# Lab notebook: a nanobody against a plant ADF-H domain protein

The target is an ADF-H domain-containing protein from Fabaceae, the legume family. Domains of this type are best known for binding actin. The binder is a nanobody, a single antibody domain that usually makes contact through three loops, CDR1 to CDR3.

Everything here, structures and outcomes alike, comes from a structure prediction model and not from an assay. Whether any of these designs really binds is unknown.

Target: MANAASGMAVHDDCKLRFLELKTKRTHRFIVFKIEEQQKQVIVEKLGEPAQGYEDFTASLPADECRYAVYDFEYLTEGNVPKSRIFFIAWSPDTSRVRSKMIYASSKDRFKRELDGIQVELQATDPTEMGLDVFKSRAN

Starting binder: QVQLVESGGGLVQAGGSLRLSCAASGSFSSISIRGWYRQAPGKQRELVAAIMQYGGTIYADSVKGRFTLSRDNAKNTVYLQMNSLKPEDTAVYYCNVGDDEAYWGQGTQVTVSS

Modelled complex:
């Protein structure tokens, strides 16, 4: 069976909510989940504009894979506020091998549906999503 | 010709108040304005107050509780209300838009005597 037959569809909400995050700033982050039975990526959670890094990292399950986008806000070296839209591929070491494989193989296709991602992070444990990593990659 | 104009500075006695304005014109709008900065003679420019993109504000520790940042989009203007002024607040105050080119106004002098 060709691998193309097992591709994950993208629920319309994924692009809609991402566009809202990008253009209207009405969501601080979005957590996406693959529904394996329905072979699609869906929006699982939306972050409120006032939420930040701690809320985002708390929104990811410790032992399950997710995709996410997070609009990371920071001060430049000149103390000017800016933000960067991050795409996060969260594949914790403690998650199921099958889930890791599904998320890895679906990632590039899903990411292409989200026009305007500025930085990509792949993370397998919390230290790879540390605040220092976001700060380093935003510049 | 551009495009950020600070105003409202002046001489005031310690304990007094001033309200600074930053008016945007041309291709800039008040939404683009990110904050107020100040520079005293012989010192580096420092952040005073900033508007974060998600609506929060941050203040330098030295001004918290005394300065308030606000925006009036209808007038395309950002304000800095400065209360309980101290001689240490004496500086040229600048506003700035947050983009890769970091545009600055000409500045407005604030002098706190006593």
């Amino acid at each position: 069976m060709a691998n193309a037959a097992s591709g994950m569809a993208v629920h319309d909400d994924c692009k809609l909510r991402f566009l809202e995050l990008k253009t209207k700033r009405t969501h601080r982050f979005i957590v996406f989940k693959i529904e394996e039975q329905q072979k699609q990526v869906i929006v699982e959670k939306l972050g409120e504009p006032a939420q930040g890094y701690e809320d985002f990292t708390a929104s990811l399950p410790a032992d399950e894979c997710r995709y996410a986008v997070y609009d990371f806000e920071y001060l430049t070296e000149g103390n000017v506020p800016k933000s960067r839209i991050f795409f996060i591929a969260w594949s914790p070491d403690t998650s199921r091998v099958r889930s890791k494989m599904i998320y890895a193989s679906s990632k590039d296709r899903f990411k292409r549906e989200l026009d305007g991602i500025q930085v990509e992070l792949q993370a397998t444990d919390p230290t790879e999503m540390g605040l220092d990593v976001f700060k380093s990659r935003a510049n | 010709q551009v495009q950020l104009v600070e105003s409202g500075g002046g001489l005031v006695q310690a304990g007094g108040s001033l309200r600074l304005s930053c008016a945007a014109s041309g291709s800039f709008s008040s939404i683009s304005i990110r904050g107020w900065y100040r520079q005293a003679p012989g010192k580096q420019r420092e952040l005073v107050a900033a508007i974060m993109q998600y609506g929060g504000t941050i203040y330098a520790d030295s001004v918290k509780g005394r300065f308030t940042l606000s925006r009036d989009n209808a007038k395309n203007t950002v304000y800095l209300q400065m209360n309980s002024l101290k001689p240490e607040d004496t500086a040229v105050y600048y506003c700035n838009v947050g983009d890769d080119e970091a545009y600055w106004g000409q500045g407005t002098q604030v002098t706190v005597s006593s």

Residues are numbered sequentially along each chain, not by an antibody scheme.

In the starting model, CDR2 does most of the work. Binder Y54 packs on target R25, R28, P49 and D71 and hydrogen-bonds to D71. Next to it, Q53 reaches R25, E73 and S83, while M52 packs on E73 and P81. A50 sits on P81 and I58 on L75. From the framework, Y37 and L47 meet N79, and Y37 also hydrogen-bonds to its backbone. R34 in CDR1 packs on P81, and D100 in CDR3 forms a salt bridge with K82.

Each design below is made from the current lead and compared with it.

## 1. V97F

Were the binder to take on V97F, the predicted result would be no change in binding. Position 97 opens CDR3, and V97 has no steady contact with the target. F97 finds none either, despite its larger aromatic ring. Extra bulk probably matters little where it meets nothing. The starting design remains the current lead.

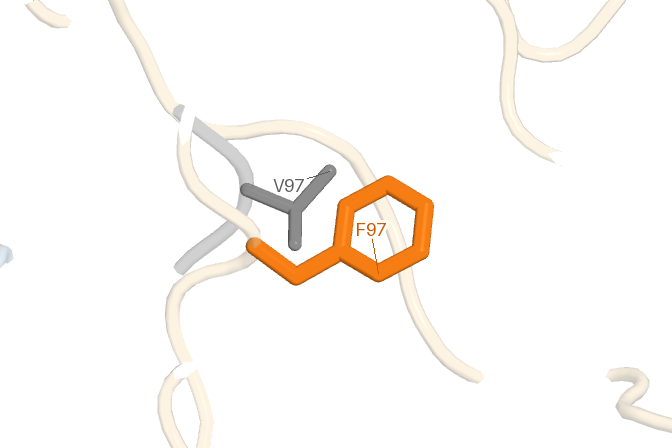
Close-up of V97F, with the old side chain in gray and the new one in orange; no target residue (blue) is close enough to be drawn. Throughout, dashed lines are the polar contacts of just the one model drawn; the description keeps to bonds found in a majority of the models.

## 2. Q53N

Q53N likely favors complex formation, by a plain margin in the prediction. This CDR2 swap keeps the amide and shortens the side chain. Q53 hydrogen-bonds to target R25 and S83, packs on R25 and E73, and makes a backbone hydrogen bond to E73. N53 keeps all of this except the hydrogen bond to R25. The contact list therefore doesn't explain the gain; perhaps the shorter amide simply fits better. Q53N is carried forward.

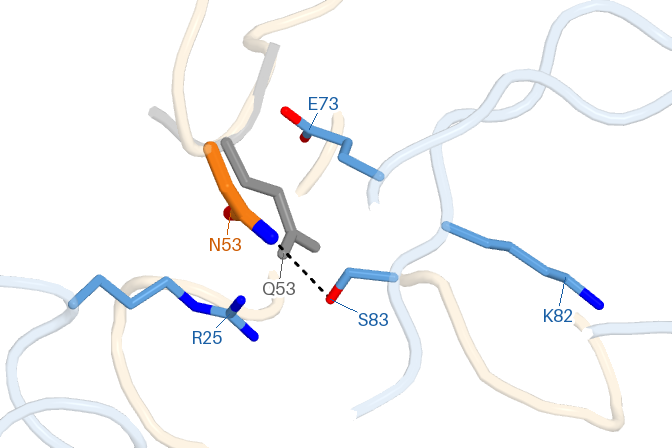
Close-up of Q53N beside target residues R25, E73, K82 and S83.

## 3. M52F and G98E

Looked at M52F with G98E today. Predicted call: the pair enhances binding, again plainly. In CDR2, M52 packs on target E73, L75 and P81; F52 keeps E73 and P81 and trades L75 for Y74. In CDR3, G98 has no steady contact, whereas E98 packs on V80 and forms a salt bridge with K82.

The binder also shifts. I33 now packs on P81 and K82, and Y54 gains a hydrogen bond to the backbone of H27, while Y37 loses its bond to the backbone of N79. The new pairing of opposite charges at K82 is a likely contributor, but the swaps come together and can't be credited separately. Both join Q53N in the current lead.

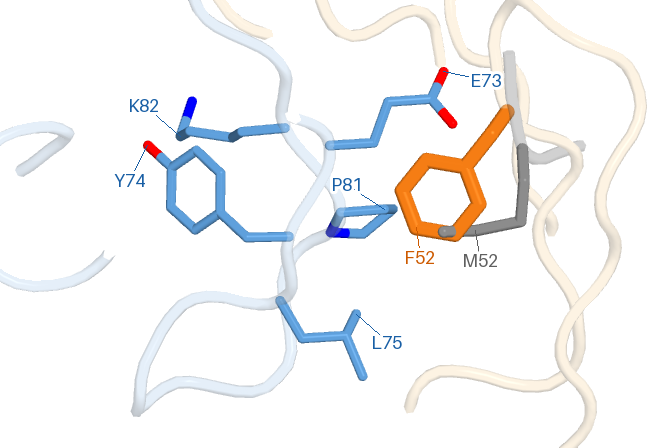
Close-up of M52F near target residues E73, Y74, L75, P81 and K82.

## 4. I31E and Y54W

With I31E and Y54W, the binder may well bind the target far less avidly, according to the model. In the lead, I31 in CDR1 packs on target K24 and R25. Y54 packs on R25, R28, P49, D71 and E73, with side-chain hydrogen bonds to D71 and the backbone of H27. With both swaps, the model no longer settles on a placement, so there are no new contacts to read. An acid near two basic residues looks reasonable on charge alone, so the loss stays unexplained. The current lead stands.

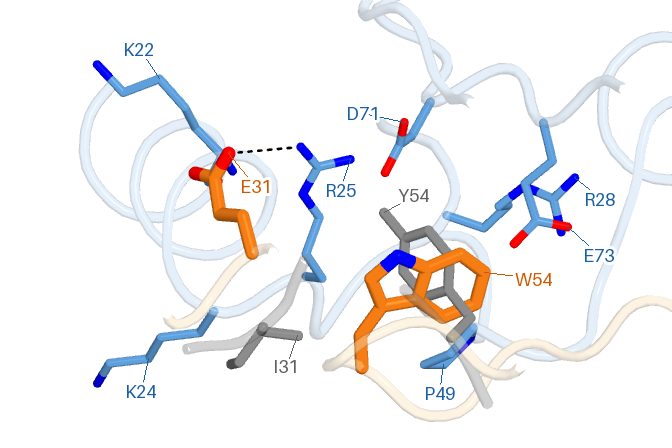
Close-up of Y54W and I31E, with target residues K22, K24, R25, R28, P49, D71 and E73.

## 5. Y54T

Flag on Y54T: possible affinity loss, and a large one in the prediction. This swap is made alone, so the result belongs to position 54. Y54 spreads over R25, R28, P49, D71 and E73 of the target; threonine is much smaller and has no ring. The model finds no dependable placement for the T54 design. The likely reason is lost bulk, since threonine's hydroxyl can't replace that broad packing surface. The lead is unchanged.

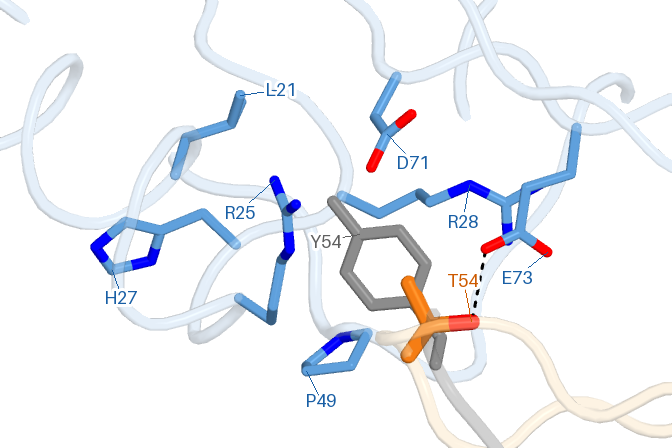
Close-up of Y54T among target residues L21, R25, H27, R28, P49, D71 and E73.

## 6. Y54W and A102E

The variant carrying Y54W and A102E is predicted to engage the target far less strongly than the current lead does. Y54 is the broad CDR2 contact described above, while A102, late in CDR3, touches nothing steadily. Once both are swapped, the predicted binding arrangement is lost. Tryptophan keeps an aromatic ring and glutamate adds a charge, but this design can't say which swap does the harm. Neither is kept.

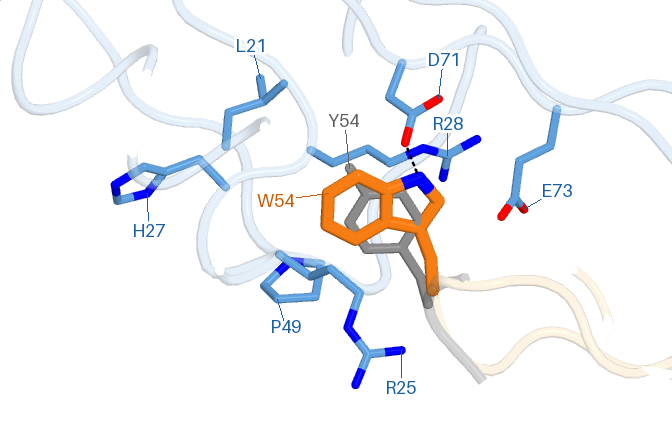
Close-up of Y54W and target residues L21, R25, H27, R28, P49, D71 and E73.

## 7. Y54L

Were the binder to take on Y54L, the model would expect no real change in binding. L54 still packs on target R25, R28, P49 and D71. It gives up the tyrosine's packing on E73 and its side-chain hydrogen bonds to D71 and the H27 backbone, but its own backbone now hydrogen-bonds to E73. Elsewhere, binder L47 picks up P81. Leucine probably keeps enough nonpolar bulk to hold the site, where threonine doesn't. Y54 stays in the lead.

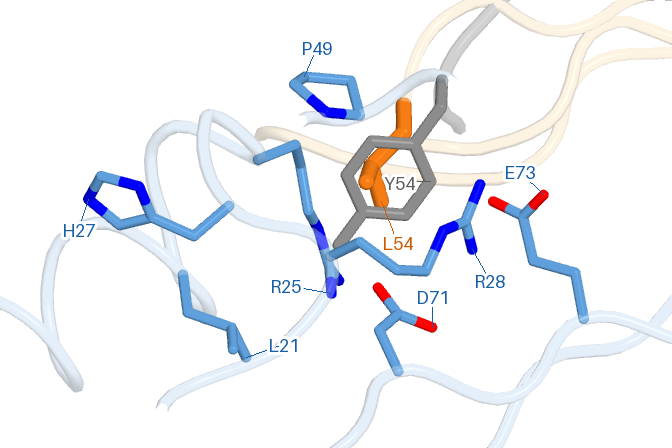
Close-up of Y54L with target residues L21, R25, H27, R28, P49, D71 and E73.

## 8. A50D

A50D likely disfavors complex formation, and the predicted drop is large. A50 is a small CDR2 residue that packs on target P81. With aspartate there, the model can't place the binder with any confidence. This is a lone swap, so the loss traces to position 50. An acidic side chain is probably a poor match for a nonpolar proline. The current lead keeps A50.

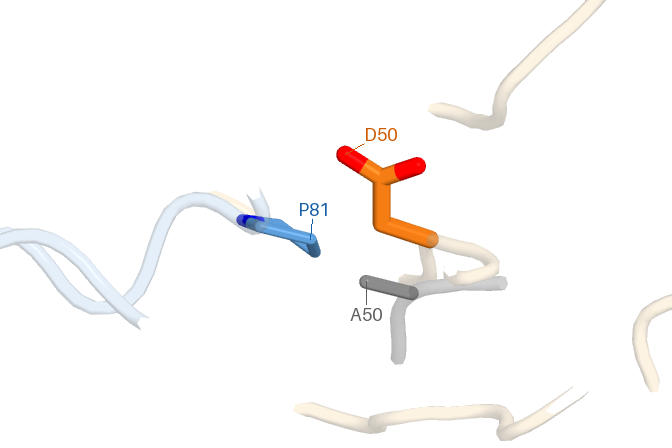
Close-up of A50D facing target residue P81.

## 9. I31R and Y54W

Looked at I31R with Y54W today. Predicted call: the pair strongly reduces binding. I31 packs on target K24 and R25, both basic, so arginine brings like charge to that spot. Repulsion is possible, yet the acidic I31E fares just as badly alongside the same Y54W, so charge at 31 can't be the whole story. Again no trustworthy pose emerges, and the swaps can't be separated. The lead holds.

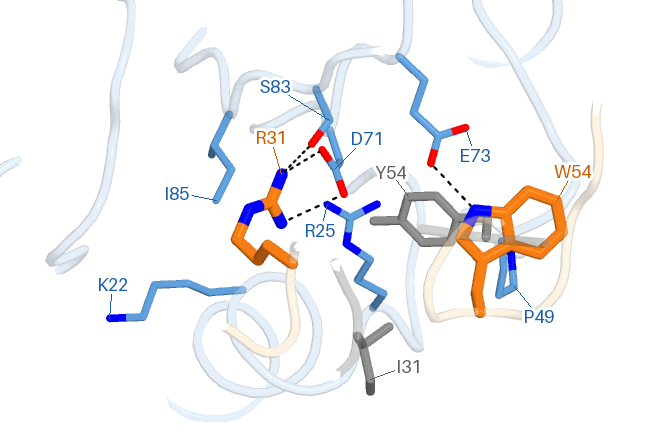
Close-up of Y54W and I31R, with target residues K22, R25, P49, D71, E73, S83 and I85.

## 10. N53L, Y54F and E98Q

With N53L, Y54F and E98Q, the binder may well bind the target much less avidly, the model suggests. Three contacts change at once. N53 hydrogen-bonds to target S83, and leucine's side chain can't. Phenylalanine lacks the hydroxyl of Y54. Glutamine drops the charge that E98 uses in its salt bridge with K82. Each is a plausible cost, but the predicted complex falls apart as a whole, and no single swap can be blamed. The lead is kept.

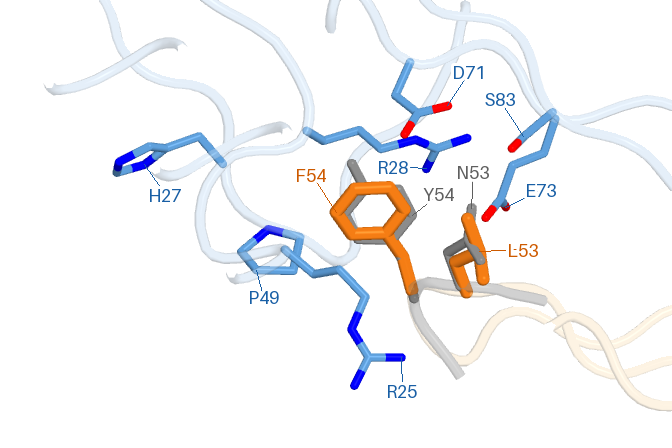
Close-up of Y54F and N53L near target residues R25, H27, R28, P49, D71, E73 and S83.

## 11. Y54Q and D100E

Flag on Y54Q with D100E: possible affinity loss, predicted to be large. Glutamine replaces the wide aromatic contact of Y54 with a flexible polar chain. D100, in CDR3, now only grazes target Q118 in the lead, and glutamate keeps its charge while adding length. The model gives no reliable pose for the pair. Loss of the aromatic surface may matter, but the design doesn't isolate it. Neither swap goes forward.

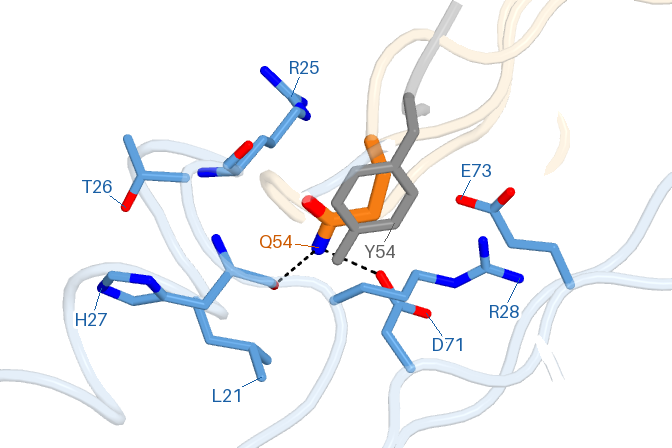
Close-up of Y54Q beside target residues L21, R25, T26, H27, R28, D71 and E73.

## 12. I31V

The I31V variant is predicted to engage the target about as strongly as the current lead does. V31 still packs on target R25 but lets go of K24, and the backbone of Y54 gains a hydrogen bond to E73. Valine is only slightly smaller and equally nonpolar, which probably explains the small effect. The lead retains I31.

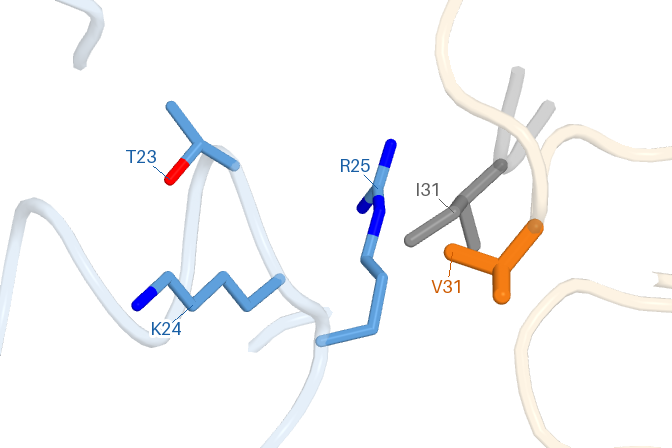
Close-up of I31V near target residues T23, K24 and R25.

## 13. A50D and I58T

Were the binder to take on A50D and I58T, the predicted result would be a large loss of binding. A50 packs on target P81 and I58 on L75, both nonpolar. The swaps put a charge at one and a smaller, more polar side chain at the other, and the modelled interface doesn't hold. A50D alone gives a similar loss, so I58T's own effect remains unknown. The lead is as before.

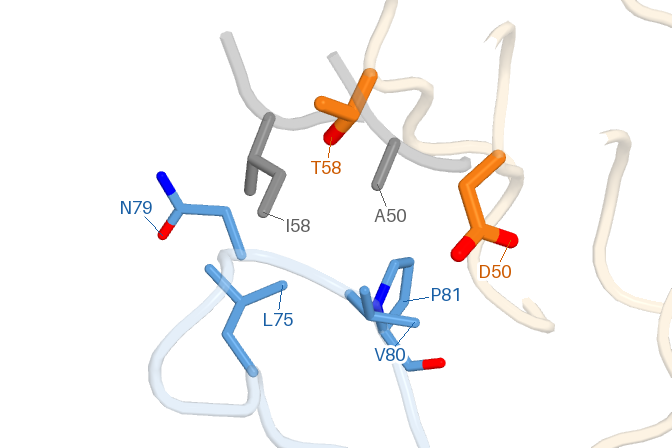
Close-up of A50D and I58T with target residues L75, N79, V80 and P81.

## 14. R34K, Y54W and A102E

R34K, Y54W and A102E together likely disfavor complex formation, by a wide predicted margin. Here the model does give a pose, but a shifted one. W54 packs only on target R28, with a backbone hydrogen bond to E73; the contacts with R25, P49 and D71 are gone. K34 gains packing on P81, and E102 only brushes V80 and K82. I33 loses P81 and K82. The shrunken contact around position 54 fits the loss, though no one swap can be held responsible. The lead stays.

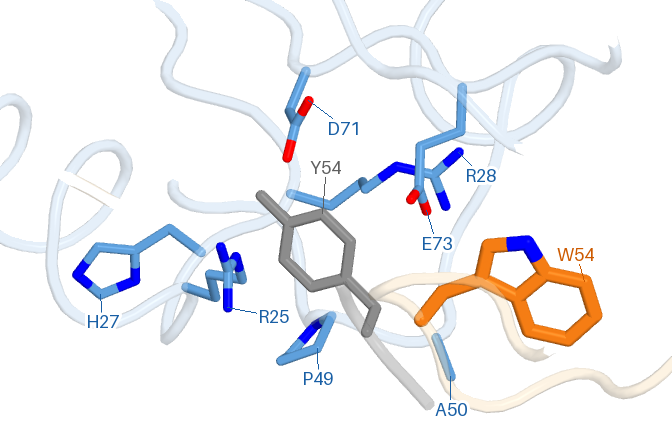
Close-up of Y54W with target residues R25, H27, R28, P49, A50, D71 and E73.

## 15. I33A

Looked at I33A today. Predicted call: it reduces binding, plainly but not drastically. I33 in CDR1 packs on target P81, K82 and S83; A33 keeps only P81. Neighboring S32 gains contacts with K82 and S83, while I31 loses R25 and N53 loses its hydrogen bond to S83. The smaller side chain probably gives up useful nonpolar surface that the new contacts don't repay. I33 remains in the lead.

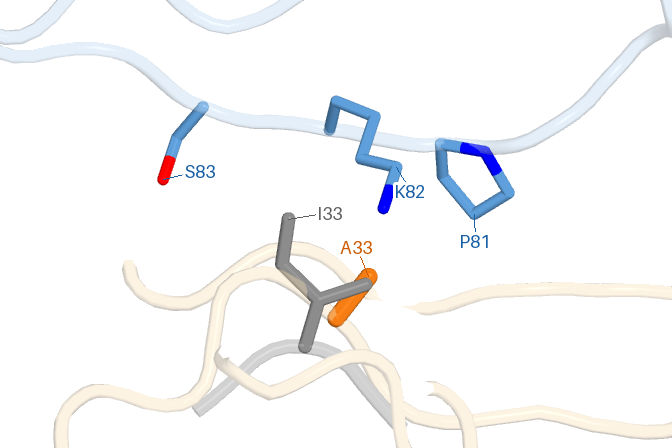
Close-up of I33A and target residues P81, K82 and S83.

## 16. I31G, F52R and Y54W

With I31G, F52R and Y54W, the binder may well bind the target more avidly, a plain gain in the prediction. G31 gives up the contacts with target K24 and R25. R52 still packs on E73 and P81 but leaves Y74. W54 covers R25, H27, R28, P49, D71 and E73, and hydrogen-bonds to D71.

The pose shifts too: R34 packs on P81 and Y37 regains N79, while I33 lets go of P81 and K82. Tryptophan's large aromatic surface probably helps in this setting, but the three swaps can't be credited apart. All three are carried forward.

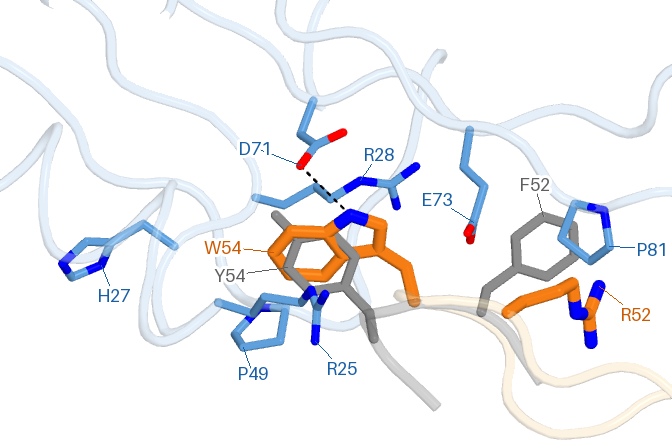
Close-up of Y54W and F52R among target residues R25, H27, R28, P49, D71, E73 and P81.

## The overall best

This lead is the best of the series, with a large predicted improvement over the start. It carries I31G, M52R, Q53N, Y54W and G98E, and the model is moderately confident of its interface.

Best binder: QVQLVESGGGLVQAGGSLRLSCAASGSFSSGSIRGWYRQAPGKQRELVAAIRNWGGTIYADSVKGRFTLSRDNAKNTVYLQMNSLKPEDTAVYYCNVEDDEAYWGQGTQVTVSS

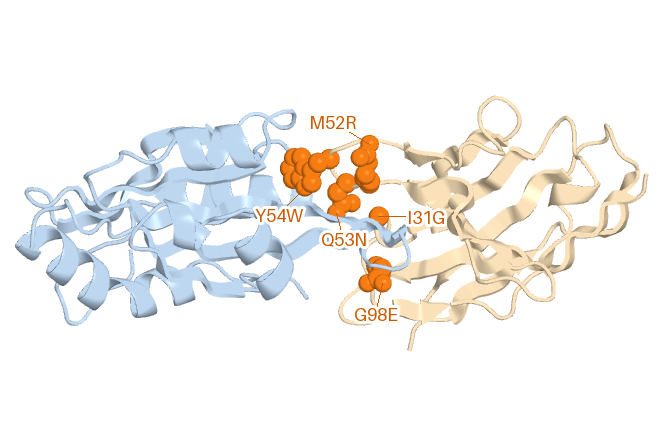
The whole final complex, with the target in pale blue, the binder in pale orange and the side chains that differ from the start as orange spheres.

## What this target wants from a binder

The predictions favor a broad, largely nonpolar side chain at position 54, set among target R25, R28, P49 and D71. Tyrosine and leucine serve about equally, and threonine fails alone. Tryptophan appears in the best design but also in several poor ones, so it seems to depend on its partners and is never tested alone.

Position 50 wants to stay small and uncharged against P81; aspartate is the clearest thing to avoid. Position 53 favors asparagine over glutamine, near S83 and E73. Position 52 is tolerant: phenylalanine and arginine both occur in improved designs, always with other swaps. An acid at 98, close to K82, looks useful, though it too is never isolated.

In CDR1, position 31 accepts valine, and glycine appears in the best design, while either charge there coincides with large losses beside Y54W. Position 33 favors isoleucine over alanine in the earlier pose, but its contacts fade in the best one, so that lesson may not carry over. I58 on L75, and Y37 and L47 at N79, are contacts worth keeping, though none is tested alone.